A minibinder for a phage head-tail connector protein

The target is a phage gp6-like head-tail connector protein from Clostridium.

Target sequence: MNNILEDLKLKLNITWEDQDELLNHIINSSKEYLNYIAGRSIDYTMPFNKSILLECCRYDYNNARELFEINFNRELIALQIKNLVTEVNYDIK

Starting binder sequence: SNATPAERLALGLKAGLRAVEVLRSPGITEERRAEVLRRTEEFIDRIFKEDPVAVLNEFLGDLN

Backbone model:
């Protein structure tokens, strides 16, 4: 069950459906950006990754996309390292 | 000290990729794995408090 659109609408105080196509486009473009920043595809069901995605979407929706990388620089570095390091499986057999 | 946000992201990617390389080393002990993970947390905290290039170089040196 994908709840990213509904969570984004809650974050933006949007209660109607006429912007759903725009919001889905923003979600998809934000995922592309964050995957590029992290160097790999990210699991956005994980709470930390999802929170960063939603903030990126909020900045884009408010025409402030250029400020996101500046204001969330620490979180983006954590995103890079956490997602790279988490993918390393320790050997549990 | 005058790293741009984009330059910090490049340094972060280098740190993460090096950490992965060490974590995948054959025969790595659990003690060394825990140490590497601890140093990645330390890196994240320090890169905004100190000279980012110096922090990265120290991180890379500590993992050799």
């Amino acid at each position: 069950m994908n709840n990213i659109l509904e969570d984004l609408k809650l974050k933006l105080n949007i209660t109607w459906e006429d912007q759903d196509e725009l919001l889905n486009h923003i979600i998809n473009s934000s995922k592309e950006y964050l995957n590029y920043i992290a160097g790999r595809s990210i699991d956005y069901t994980m709470p930390f990754n999802k929170s960063i995605l939603l903030e990126c979407c909020r900045y884009d929706y408010n025409n402030a996309r250029e400020l996101f990388e500046i204001n969330f620089n620490r979180e983006l570095i954590a995103l890079q390292i956490k997602n790279l390091v988490t993918e390393v499986n320790y050997d549990i057999k | 000290s005058n790293a741009t946000p984009a330059e910090r992201l490049a340094l972060g990617l280098k740190a993460g990729l090096r950490a992965v390389e060490v974590l995948r080393s054959p025969g790595i002990t659990e003690e060394r794995r825990a140490e590497v993970l601890r140093r990645t947390e330390e890196f994240i905290d320090r890169i905004f408090k100190e000279d980012p290039v110096a922090v990265l170089n120290e991180f890379l040196g500590d993992l050799n």

Every structure and binding effect described here comes from computation, not measurement.

We begin with L to W at position 9, in the binder's first helix. The leucine nestles against the target's I37, E69, L76 and I77, and its backbone hydrogen-bonds to Q80. Relative to the running best, still the starting design, the replacement makes the predicted interaction much weaker. No reliable bound arrangement emerges, perhaps because tryptophan is too large for this mostly nonpolar patch.

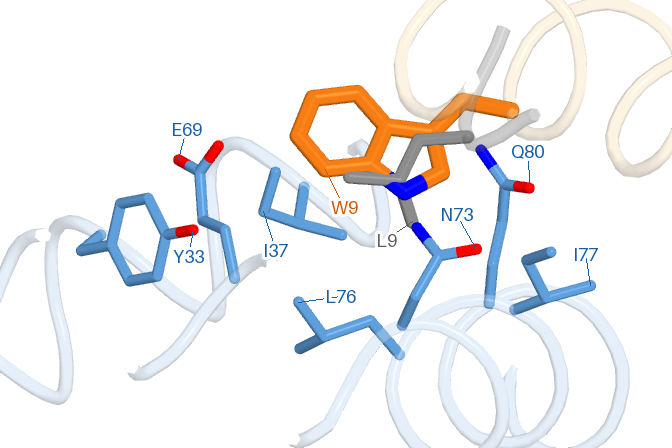
L to W at position 9 near the target's I37, L76 and I77, with the old side chain gray, the new one orange and target residues blue. Dashes in these pictures mark polar contacts in a single prediction; the text counts only contacts that most of the models share.

Next comes F to Y at position 43, in the second helix, where phenylalanine rests on the target's I81. For this variant, predicted binding is far lower. The complex cannot be modelled with confidence. The added hydroxyl may be awkward in these particular surroundings, but the contacts offer no explanation.

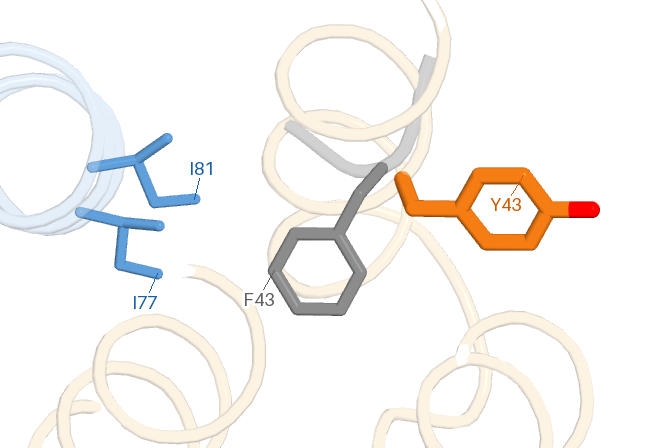
F to Y at position 43, laid onto the earlier design's pose, with the target's I77 and I81.

Here we examine R to K at position 8, L to K at 9, R to Q at 24 and I to L at 44. On the target, the old residues touch, respectively, I77, the patch around L76, V88, and R74, A78 and I81. Modelled binding is greatly diminished. The placement is uncertain, and although a charge at position 9 would plausibly suit its oily neighbours poorly, we cannot single it out.

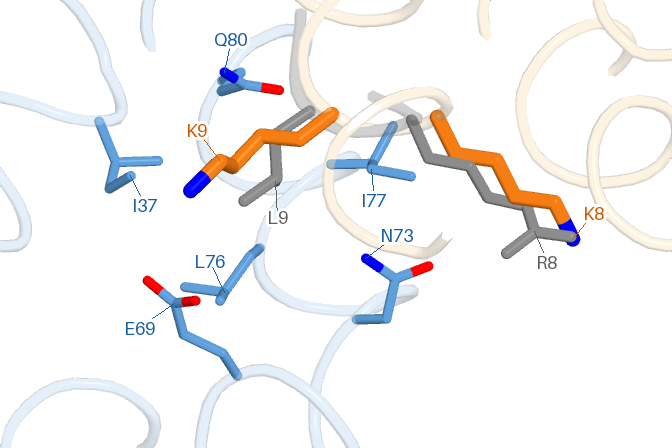
L to K at position 9 and R to K at 8, with the target's I37, L76 and I77.

Now take P to Q at position 5. The proline lies against the target's I70, with a backbone hydrogen bond to N73. Relative to the running best, the predicted interaction is weaker. Glutamine keeps both and also leans on N73, but the binder's L9 loses the target's I77. Proline's rigidity may help seat the start of this helix.

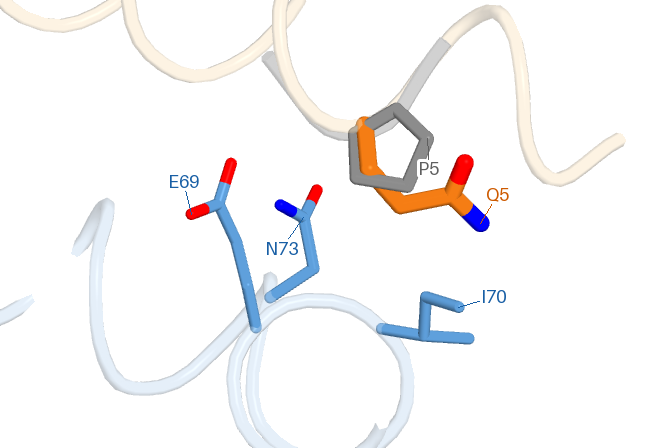
P to Q at position 5, with the target's E69, I70 and N73.

Consider D to E at position 45, where aspartate forms a salt bridge with the target's R74. Computed binding is about steady, so the running best stands. Glutamate keeps the bridge, while the binder's I44 slips off R74. Either acid seems able to reach the flexible arginine.

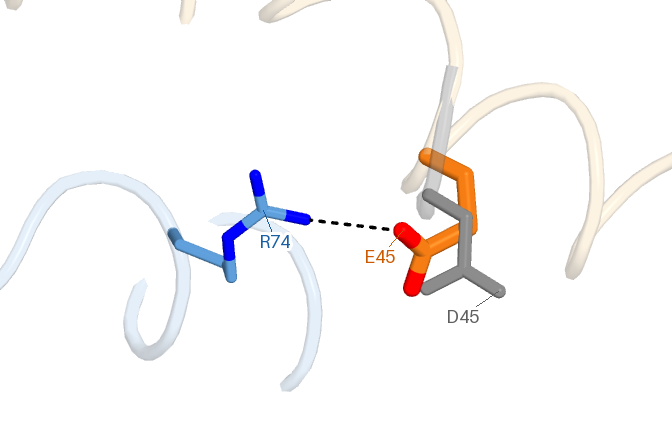
D to E at position 45, with the target's R74.

We turn to I to L at position 47, where isoleucine only grazes the target's I77. Predicted binding is enhanced, and this variant becomes the running best. Leucine settles against I77, probably because branching farther from the backbone gives it a better reach in this setting.

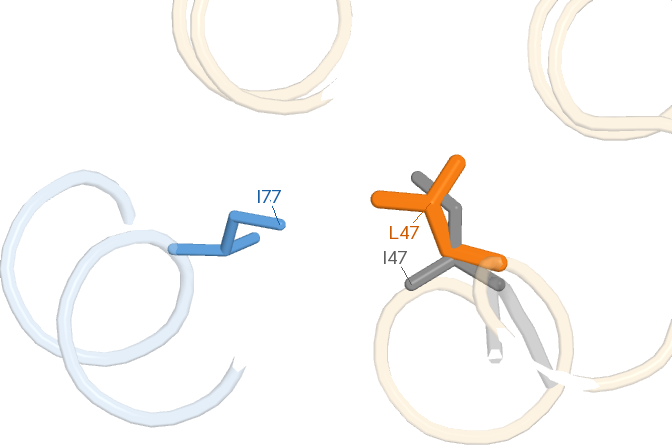
I to L at position 47, with the target's I77.

The next variant combines A to D at position 6, L to M at 9, V to A at 20 and L to A at 47. On the target, the alanine brushes E69, the first leucine fills the L76 patch, the valine meets L84 and V88, and the second leucine meets I77. Relative to the running best, the modelled interaction is weaker. Aspartate sits near the like-charged E69, methionine keeps the packing but loses the Q80 bond, and both new alanines give up their firm contacts. Repulsion and lost nonpolar surface could each contribute.

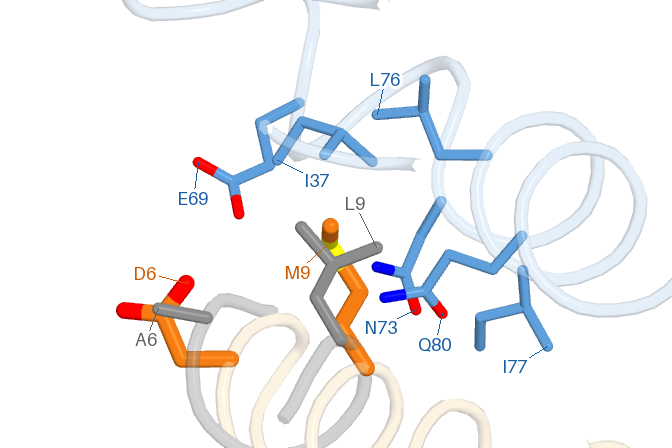
L to M at position 9 and A to D at 6, with the target's E69, L76, I77 and Q80.

What about A to I at position 6, where alanine just skims the target's E69? For this replacement, predicted binding is lower. Isoleucine gets no better hold on E69, and the binder's P5 stops packing against the target's N73. Extra bulk seems to disturb its neighbour without finding a partner.

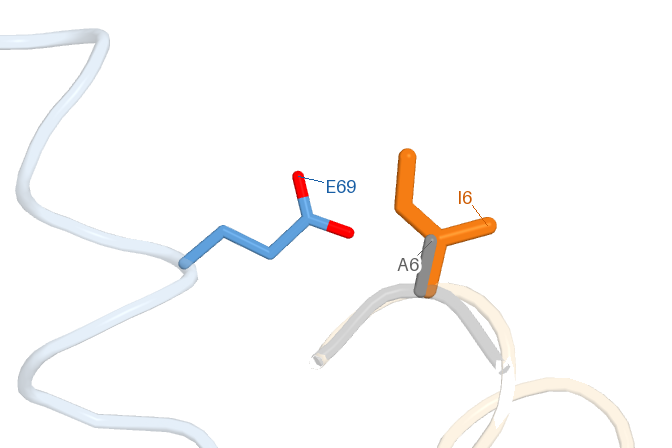
A to I at position 6, with the target's E69.

Here we look at L to Y at position 47, whose leucine rests on the target's I77. Computed binding is diminished. Tyrosine touches both I77 and R74 and makes a backbone hydrogen bond to R74, but the binder's P5 and R8 lose their packing on the target's N73 and I77. The ring may displace the first helix, so added local contacts need not help.

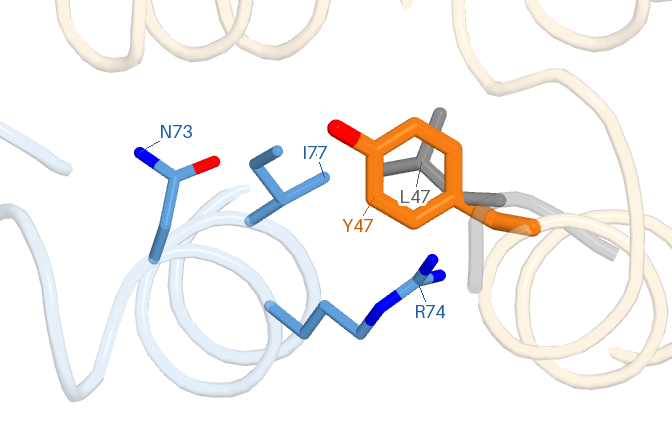
L to Y at position 47, the old binder laid onto the new pose, with the target's N73, R74 and I77.

Now we have L to Q at position 13. This leucine sits loosely near the target's I37, A38, G39, Q80 and L84. Relative to the running best, the predicted interaction is stronger, and we carry the replacement forward. Glutamine hydrogen-bonds to the backbone of the target's Y36 and I37 and lies against A38 and G39, while contacts farther along the binder's helix reshuffle. Backbone carbonyls at the end of a helix often lack partners, and an amide can supply what leucine cannot, which probably explains the gain.

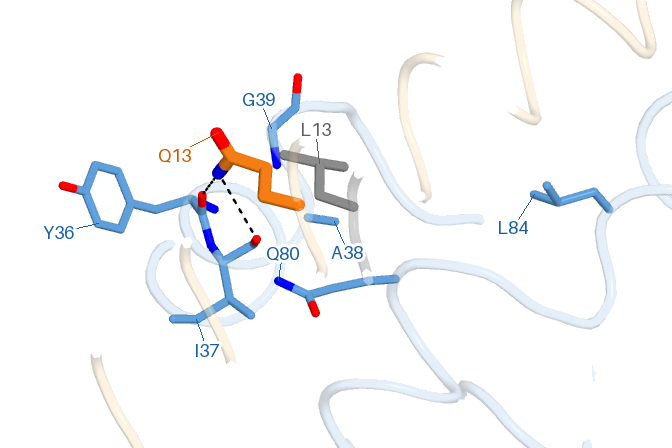
L to Q at position 13, with the target's Y36, I37, A38 and G39.

Next, together, are G to A at position 16, L to K at 17, F to Y at 43 and L to I at 47. On the target, the glycine is faintly in touch with Q80, I81 and L84, and L17 with A38 and G39, while F43 rests on I81 and L47 on I77. Modelled binding is higher, making this the running best. Alanine now packs against L84, and it favors helices more than glycine does. The lysine and tyrosine have no lasting target contact, and the restored isoleucine meets I77 and R74, with a backbone hydrogen bond to R74. No one replacement can take the credit. Notice that the tyrosine, so damaging alone, is tolerated here, so context evidently matters.

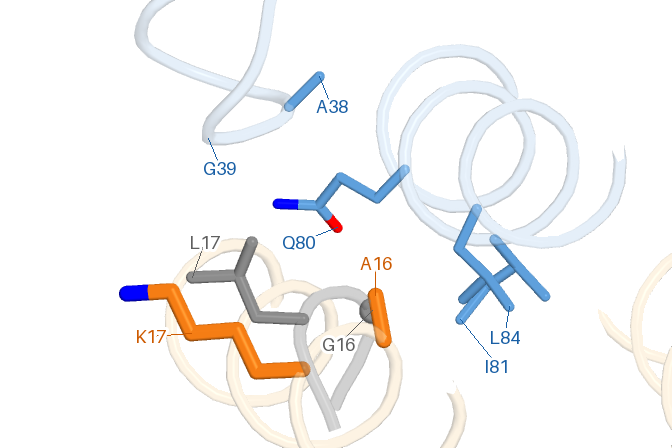
G to A at position 16 and L to K at 17, with the target's A38, G39 and L84.

Here we examine L to Y at position 9, I to K at 44, I to T at 47 and F to M at 59. On the target, the old residues meet, in order, the L76 patch, I81 and K82, R74 and I77, and I81. Predicted binding is sharply diminished. Most contacts survive, and tyrosine even adds a hydrogen bond to the backbone of the target's E69, but the binder's P5 loses its bond to N73, and R24 its packing on E87. Putting lysine beside the target's I81 and K82 may be costly, though the cause is not isolated.

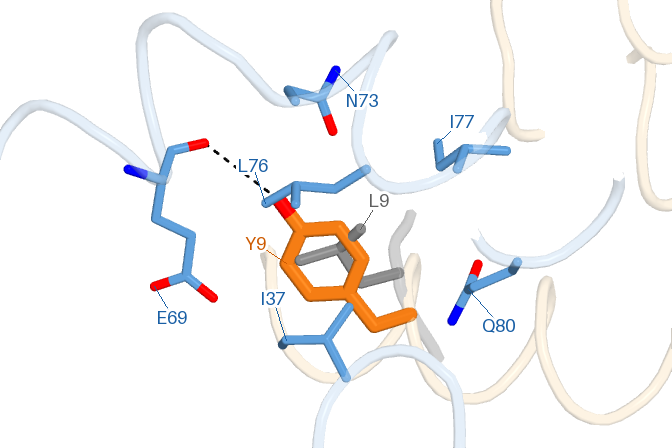
L to Y at position 9, with the target's I37, E69, L76, I77 and Q80.

Take F to Y at position 48, where the binder's ring lies across the target's R74, E75 and A78. Relative to the running best, the predicted interaction is neither clearly stronger nor weaker, and phenylalanine stays. Tyrosine holds E75 and A78 but releases R74, suggesting that either ring will serve.

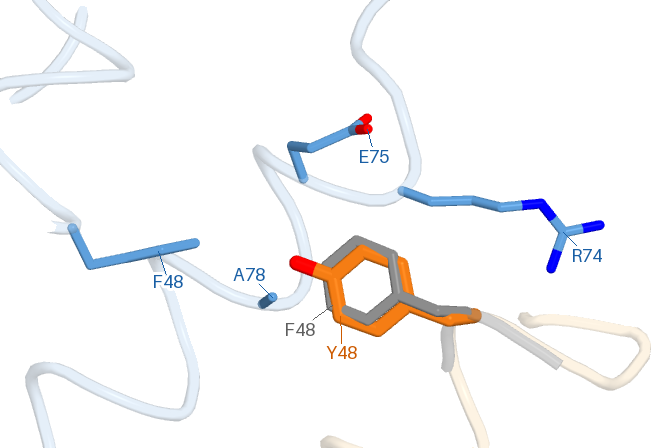
F to Y at binder position 48, with the target's R74, E75, A78 and its own F48.

Then there is E to M at position 50, a loop residue whose backbone hydrogen-bonds to the target's R74. Computed binding is essentially steady, and the replacement is not kept. The bond persists, as we might expect when it does not involve the side chain.

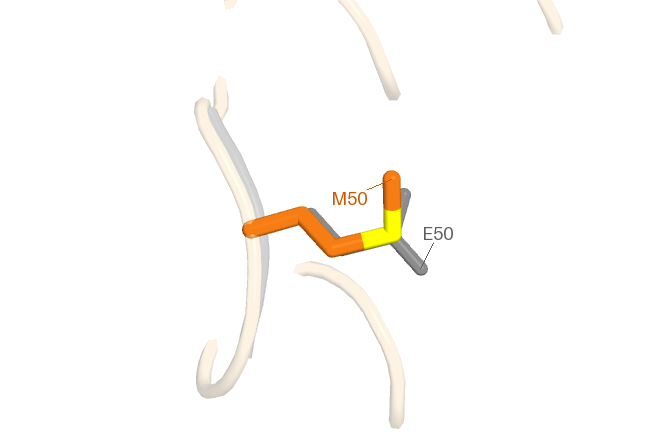
E to M at position 50, with no target residue close enough to draw.

Now consider Q to Y at position 13, A to M at 15, V to M at 20 and F to E at 48. On the target, the glutamine bonds to Y36 and I37, the alanine has no stable partner, the valine meets L84 and V88, and the phenylalanine covers R74, E75 and A78. Modelled binding is greatly diminished. Tyrosine touches A38 and G39 without those hydrogen bonds, M15 reaches I81, and M20 and E48 are left with only glancing contacts. The combined losses probably outweigh the new packing.

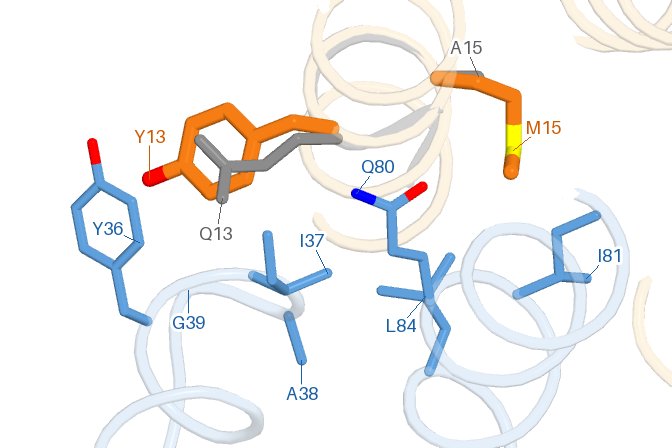
Q to Y at position 13 and A to M at 15, with the target's Y36, I37, A38, G39 and I81.

We come to I to V at position 44, where isoleucine sits against the target's I81 and K82. Relative to the running best, the predicted interaction is about as strong, so isoleucine remains. Valine keeps both contacts, implying that a smaller branched side chain is enough.

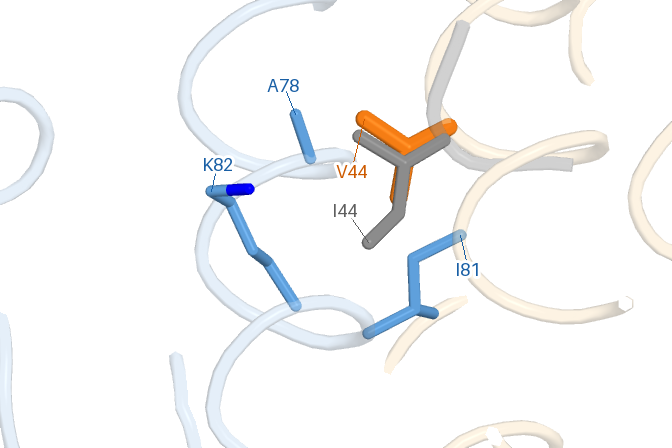
I to V at position 44, with the target's A78, I81 and K82.

The best design overall carries Q13, A16, K17 and Y43, with position 47 back at its original isoleucine. Its interface is modelled with confidence, and it is predicted to bind far better than the start.

Final binder sequence: SNATPAERLALGQKAAKRAVEVLRSPGITEERRAEVLRRTEEYIDRIFKEDPVAVLNEFLGDLN

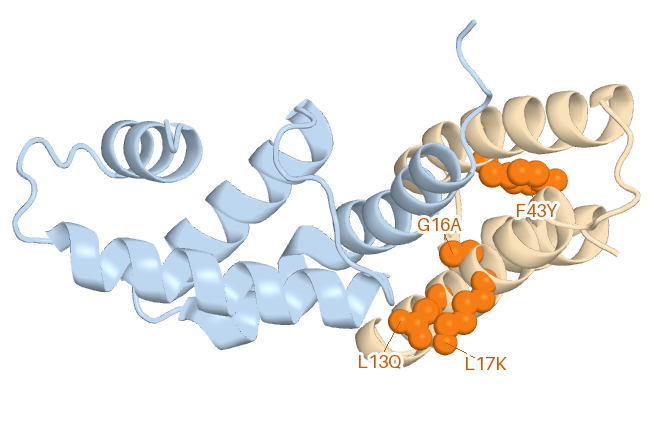
The whole final complex, target pale blue and binder pale orange, with side chains that differ from the start as orange spheres.

So what does this target want? The predictions favor nonpolar side chains along its I77, I81, L84 and V88. In the binder, that means leucine at 9, valine at 20, isoleucine or valine at 44, and leucine or isoleucine at 47, depending on context. In the best design, A16, A19, L23, L37, L56 and F59 extend that surface, and R24 forms a salt bridge with the target's E87. The predictions also favor glutamine at 13 for the target's backbone at Y36 and I37, proline at 5, alanine at 6 and an aromatic ring at 48, while the side chain at 50 seems to matter little.

They argue against tryptophan at binder position 9, isoleucine at 6 and tyrosine at 47, and against tyrosine at 43 in the otherwise unchanged starting design. More tentatively, since these came only in combinations, they disfavor charges at 9, 44 or 48, an acid beside the target's E69, and alanine at 20 or 47.